# Fitting a nanobody to a winged helix protein

How does a binder grip a surface that offers mostly small side chains, acidic groups and exposed backbone? Small side chains give little to pack against, and polar groups that lose their water need new partners. This is the problem posed by a site on a winged helix DNA-binding domain-containing protein from Actinomycetes. Every structure and binding effect described here is computed, not measured.

Target sequence: MSEHPTNGLNDVVHQRHRLGILTIAAESERVEFSYLREALDLTGGNLSRHITVLNEAGLLDIEKGYEGRRPRTWVSITETGRTALATEIAALRALVARHEPKQQPASS

Starting nanobody: QLQLVESGGGLVQAGGSLRLSCTASGSADVLGWFRQGPGKEREFVAVIIIDNGTTYYVDSVKGRFTISRDNAKNTLYLQMNSLKSEDTAVYYCAARVAGQNGYKYWGKGTRVTVSS

Residues are numbered sequentially along each chain, not by an antibody scheme. Each step mutates the parent, meaning the best design so far, and a variant replaces it only by coming out ahead in the prediction.

## CDR2 and the base of CDR3

What does I49M do in the binder's CDR2 loop?

Predicted affinity falls. I49 rests against target A57, whereas the methionine variant cannot be placed on the target with confidence. A branched, fairly rigid side chain may cover this small helix residue better than a long, flexible one.

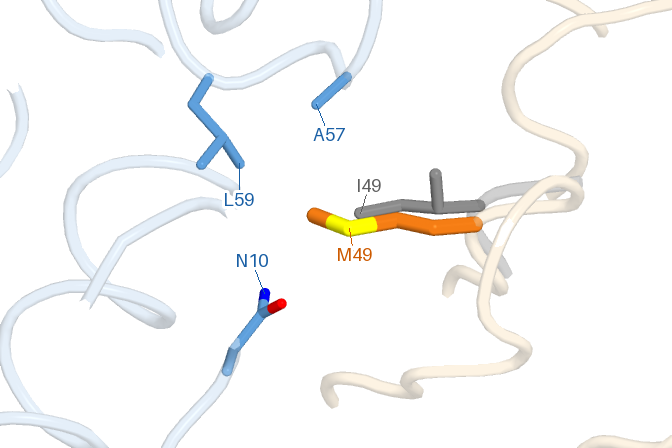
I49M near target N10, A57 and L59, with the old side chain gray, the new one orange and target residues blue. These views use one predicted model apiece and draw its polar contacts as dashes; the text follows the consensus of the predictions, so the two can differ.

How does R96T, at the base of CDR3, fare?

It comes out far behind in the prediction. Binder R96 hydrogen-bonds to the backbone of target N55 and L60, lies against G58 and forms a salt bridge with D61. No reliable complex emerges for the variant, but threonine is probably too short to reach these partners.

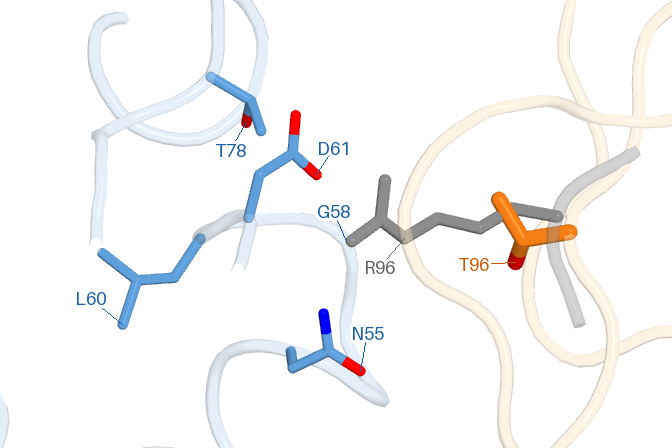
R96T laid onto the parent's pose, with target N55, G58, L60 and D61.

## CDR1 and its surroundings

What follows from replacing two binder aspartates in D29S+D51K?

Predicted affinity rises, and this variant becomes the parent. In CDR1, D29 only grazes target E56, while S29 hydrogen-bonds to its backbone. Position 51, in CDR2, has no consistent contact before or after. Removing negative charge near an acidic surface could help too, so neither mutation can be credited alone.

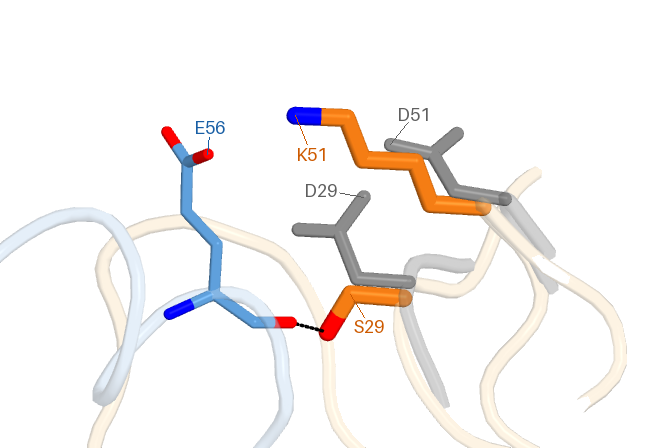
D29S+D51K, shown with target E56.

What about the neighboring mutations S29N+V30S?

Together they are computed to be strongly unfavorable. N29 keeps only a faint contact with target E56 in place of the hydrogen bond, and S30 loses the packing that V30 provides on target A57. Two CDR1 contacts fade at once, and this step cannot separate their costs.

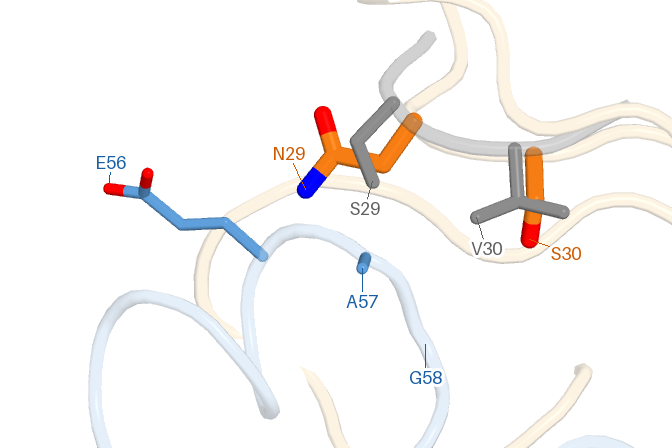
S29N+V30S beside target E56, A57 and G58.

And S29N on its own?

It is predicted to be tolerated, with no real gain, so S29 stays. Asparagine, also small and polar, makes a hydrogen bond to the backbone of target E56 just as serine does. This points to V30S as the source of the previous loss, at least alongside N29, perhaps because valine's packing steadies the loop.

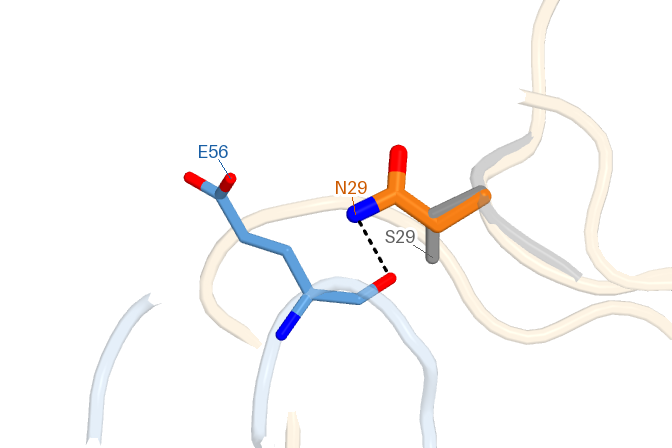
S29N next to target E56.

## The far end of CDR3

Does Y103V change the prediction?

Yes, the variant comes out behind. Binder Y103 only brushes target T80, and V103 has no lasting contact. Farther away, binder S29 loses its hydrogen bond to target E56 and V30 its packing on target A57. The aromatic ring may therefore support the binder's shape or docking angle despite touching so little.

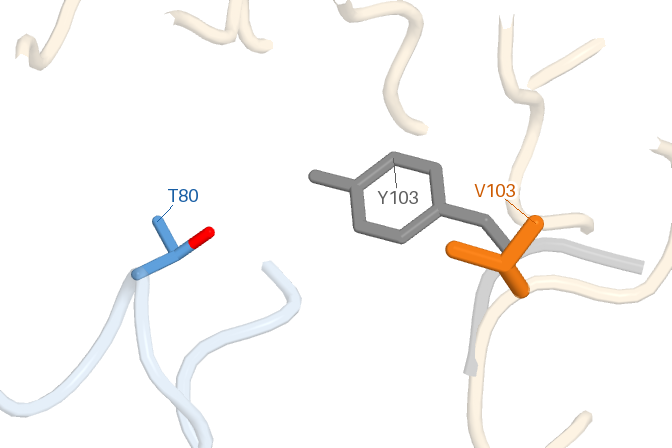
Y103V, shown with target T80.

What happens when G102A adds a methyl group next door?

Predicted affinity falls. Both glycine and alanine hydrogen-bond through their backbone to target D61, so the contacts do not explain the loss. The loop may need a conformation that glycine adopts more easily.

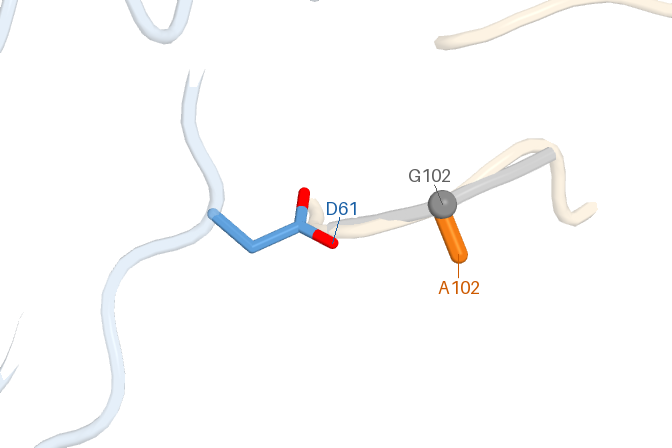
G102A beside target D61.

## The framework face and the loop tips

How does Y56M+N101L compare with the parent?

It is predicted to be severely damaging. Binder Y56, just past CDR2, hydrogen-bonds to target N10 and covers T80, T83 and A84. In CDR3, binder N101 hydrogen-bonds to target N55 and the backbone of I62 while lying against D61. The variant's placement is uncertain. Neither new side chain is suited to those hydrogen bonds, but the blame cannot be divided between them.

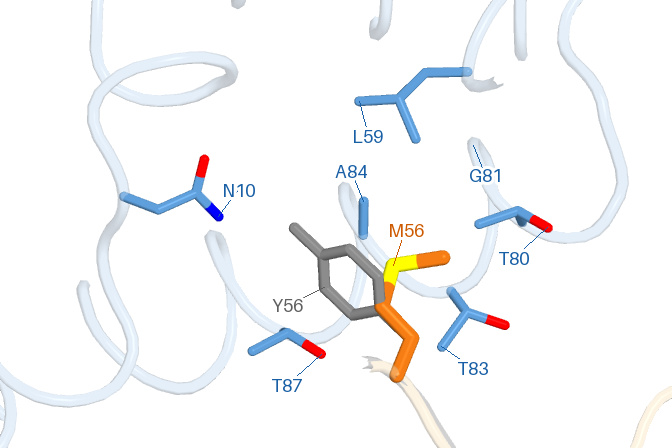
Y56M laid onto the parent's pose, with target N10, T80, T83 and A84.

What is the effect of S29W+Q100S?

The pair is computed to be unfavorable. W29 leans on target E56 but lacks serine's hydrogen bond to its backbone. Binder position 100 hardly reaches target N55 with either residue. The lost bond is a plausible cause, although Q100S is not tested alone.

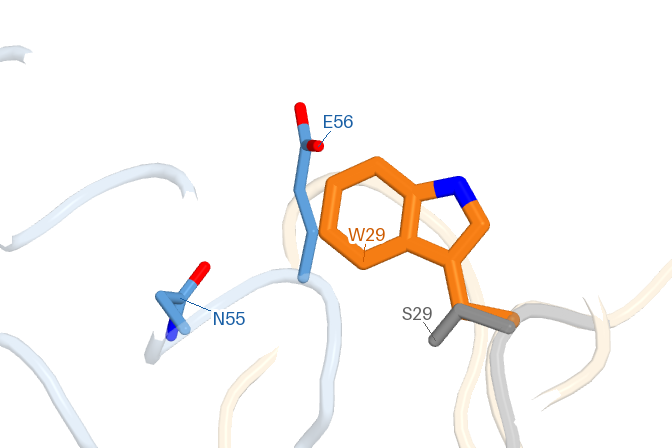
S29W near target N55 and E56.

Does a positive charge from Q100K make a difference?

Predicted affinity stays about level, and the parent keeps Q100. Lysine, like glutamine, merely skims target N55. Even near an acidic surface, an added charge may achieve little when it finds no partner.

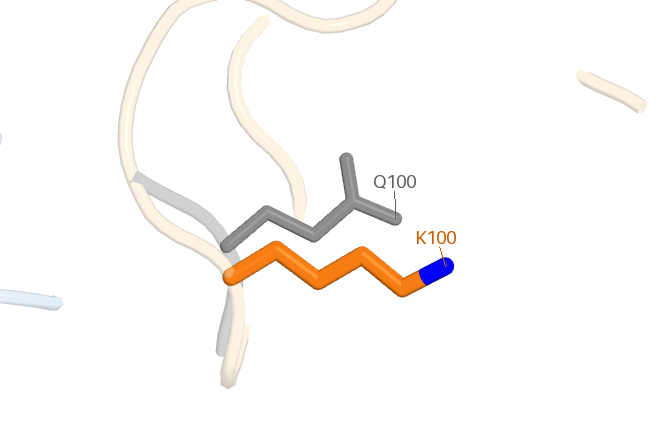
Q100K, with no target residue close enough to be drawn.

How does V47Y fare on the strand leading into CDR2?

It comes out behind in the prediction. V47 sits against target T80, and tyrosine keeps that contact while adding a hydrogen bond to the T80 backbone. Binder Y103 also settles onto T80. However, binder R96 loses its bonds to the backbone of target N55 and L60. The larger ring seems to gain local contacts by displacing more valuable ones.

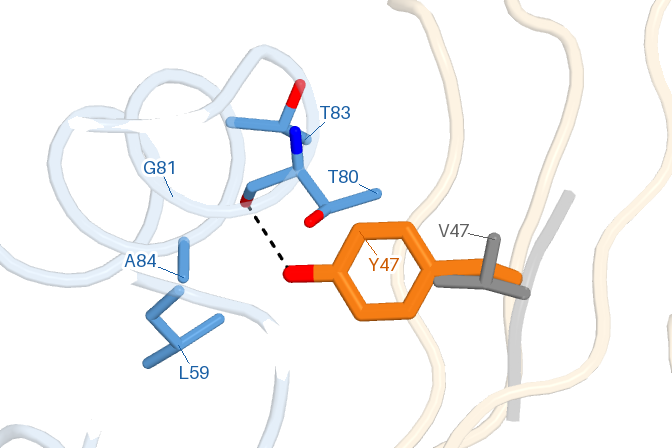
V47Y among target L59, T80, T83 and A84.

What does a tyrosine do in CDR3, as G99Y?

The mutation is predicted to be tolerated but brings no advantage, so it is not kept. G99 scarcely meets target N55, whereas Y99 bonds to it through the binder backbone and also hydrogen-bonds to target E56. The cost of stripping water from these groups may offset the new bonds.

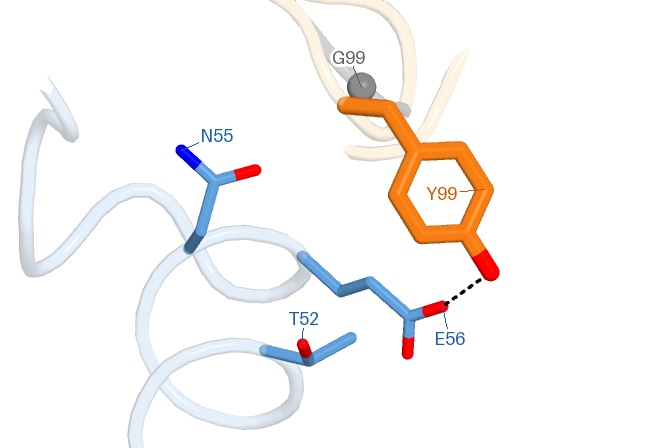
G99Y near target T52, N55 and E56.

## The CDR3 base and the CDR2 flank

What happens with R96H?

Predicted affinity rises, and H96 is carried forward. Histidine retains the hydrogen bond to the backbone of target N55 and the contact with G58, while giving up the L60 bond and the D61 salt bridge. Elsewhere, binder F44 now meets target T80, A98 meets target E56, and the G99 backbone bonds to target N55. A compact ring may let the surfaces settle closer while still reaching partners that threonine probably cannot.

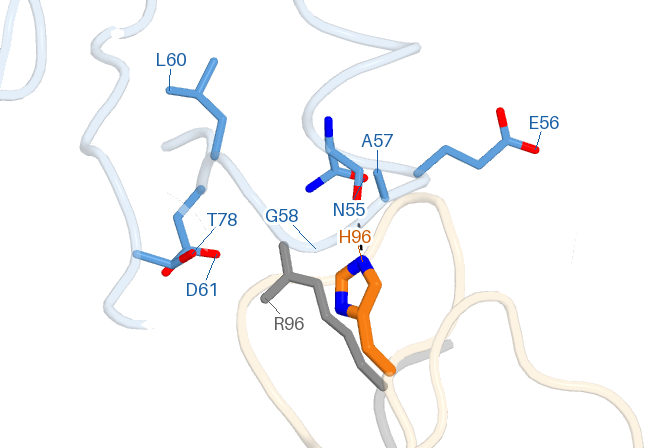
R96H with target N55, E56, G58, L60 and D61.

What is the result of Y56V?

It is computed to be favorable and joins the parent. At this stage Y56 hydrogen-bonds to target N10 and lies along T83, A84 and T87. Valine keeps only the T83 and A84 contacts, but binder K62 gains a hydrogen bond to target T87. Tyrosine's own bond appears dispensable, and a smaller nonpolar group may let this helix approach the framework more comfortably.

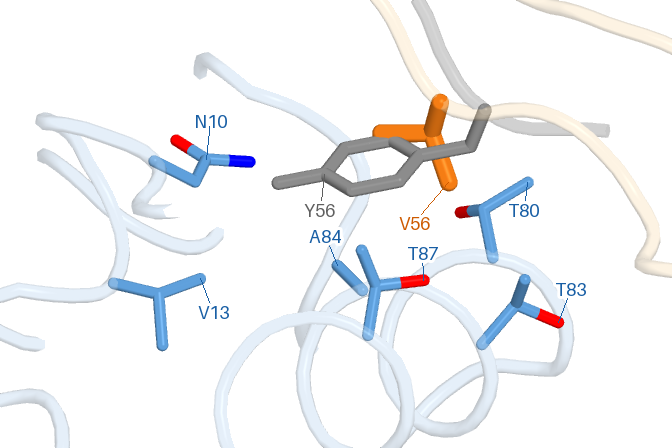
Y56V beside target N10, T83, A84 and T87.

## CDR1 and CDR3 along the target backbone

Where does S29Y+N101K stand against the parent?

It comes out far behind in the prediction, with no dependable model of the complex. In the parent, S29 touches target E56 and bonds to its backbone, while N101 touches target D61 and bonds to the backbone of I62. Longer side chains probably fit these close contacts poorly, however attractive lysine looks beside an aspartate. Either mutation, or both, could be responsible.

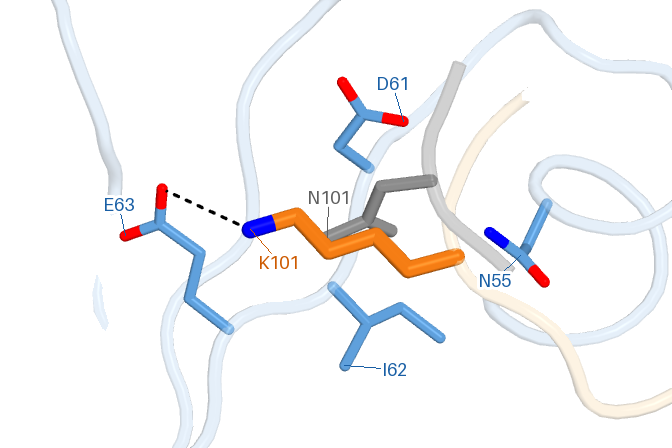
N101K near target N55, D61, I62 and E63.

What does a different ring do in H96W?

Predicted affinity falls sharply. Tryptophan preserves histidine's contacts with target N55 and G58 and adds packing against N55 and T78, while binder N101 gains a bond to N55. Yet binder S29 and A98 both lose their hold on target E56. The larger ring seems to push the nearby loops away.

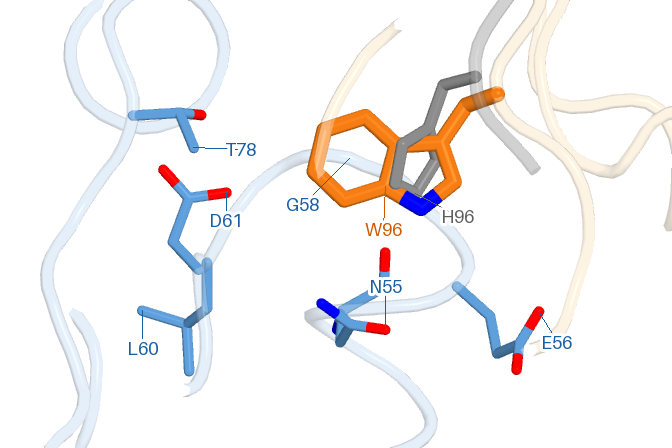
H96W with target N55, E56, G58 and T78.

What happens when S29G removes a side chain?

The mutation is predicted to be damaging, and S29 remains. Glycine makes only glancing contact with target E56, without serine's packing or its hydrogen bond to the backbone. Together with the tolerated S29N, this suggests that the position benefits from a small hydrogen-bonding side chain.

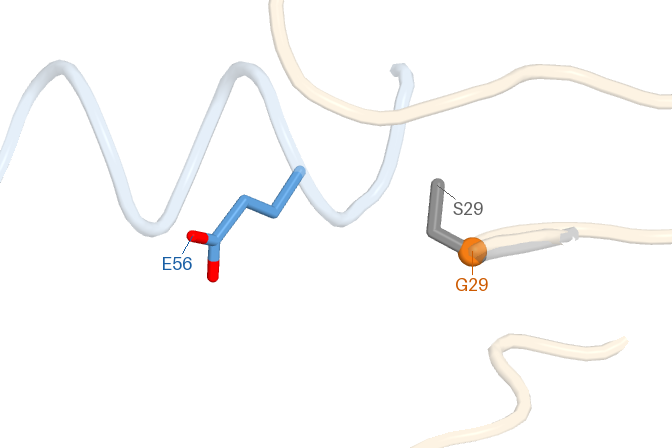
S29G next to target E56.

## The whole interface

The best design carries D29S+D51K+Y56V+R96H and comes out far ahead of the start in the prediction, with a confidently modelled interface.

Its sequence: QLQLVESGGGLVQAGGSLRLSCTASGSASVLGWFRQGPGKEREFVAVIIIKNGTTVYVDSVKGRFTISRDNAKNTLYLQMNSLKSEDTAVYYCAAHVAGQNGYKYWGKGTRVTVSS

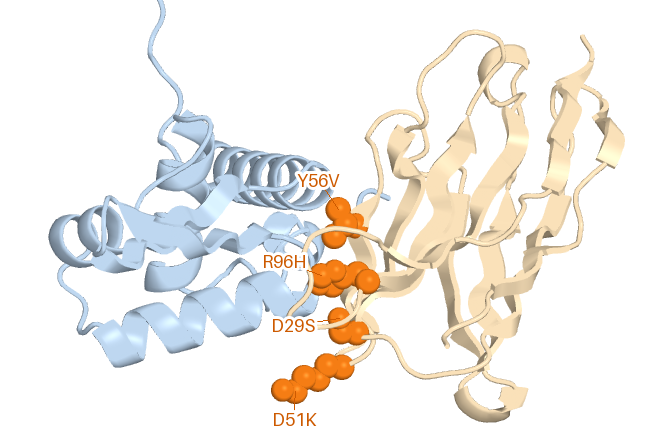
The final complex, with the target pale blue, the binder pale orange and the side chains that differ from the start as orange spheres.

## What this target wants from a binder

The predictions favor compact polar side chains that pair with exposed target backbone: serine or asparagine at binder position 29 for E56, histidine at 96 for N55, and asparagine at 101 for I62, though N101 is only ever mutated in pairs. The binder's own backbone contributes at G99 and Q100, facing target N55, and at G102, facing D61. Positions 99 and 100 accept the single substitutions tried, while 102 favors glycine over alanine. Binder K51 forms a salt bridge with target E56 in the final model, but its separate value is untested.

Around these bonds, the predictions favor close nonpolar packing. Binder V30 and I49 cover target A57, while F44, V47 and V56 line the target helix from E79 to A84. At the edges, binder K62 bonds to target T87 and T54 touches target N10. Y103 seems worth keeping as a support.

The predictions argue against a polar residue at 30, methionine at 49, glycine and probably large rings at 29, tyrosine at 47, and either threonine or tryptophan at 96. Extra contacts at one position are a poor trade when they loosen the hydrogen bonds to the target backbone around N55 and E56.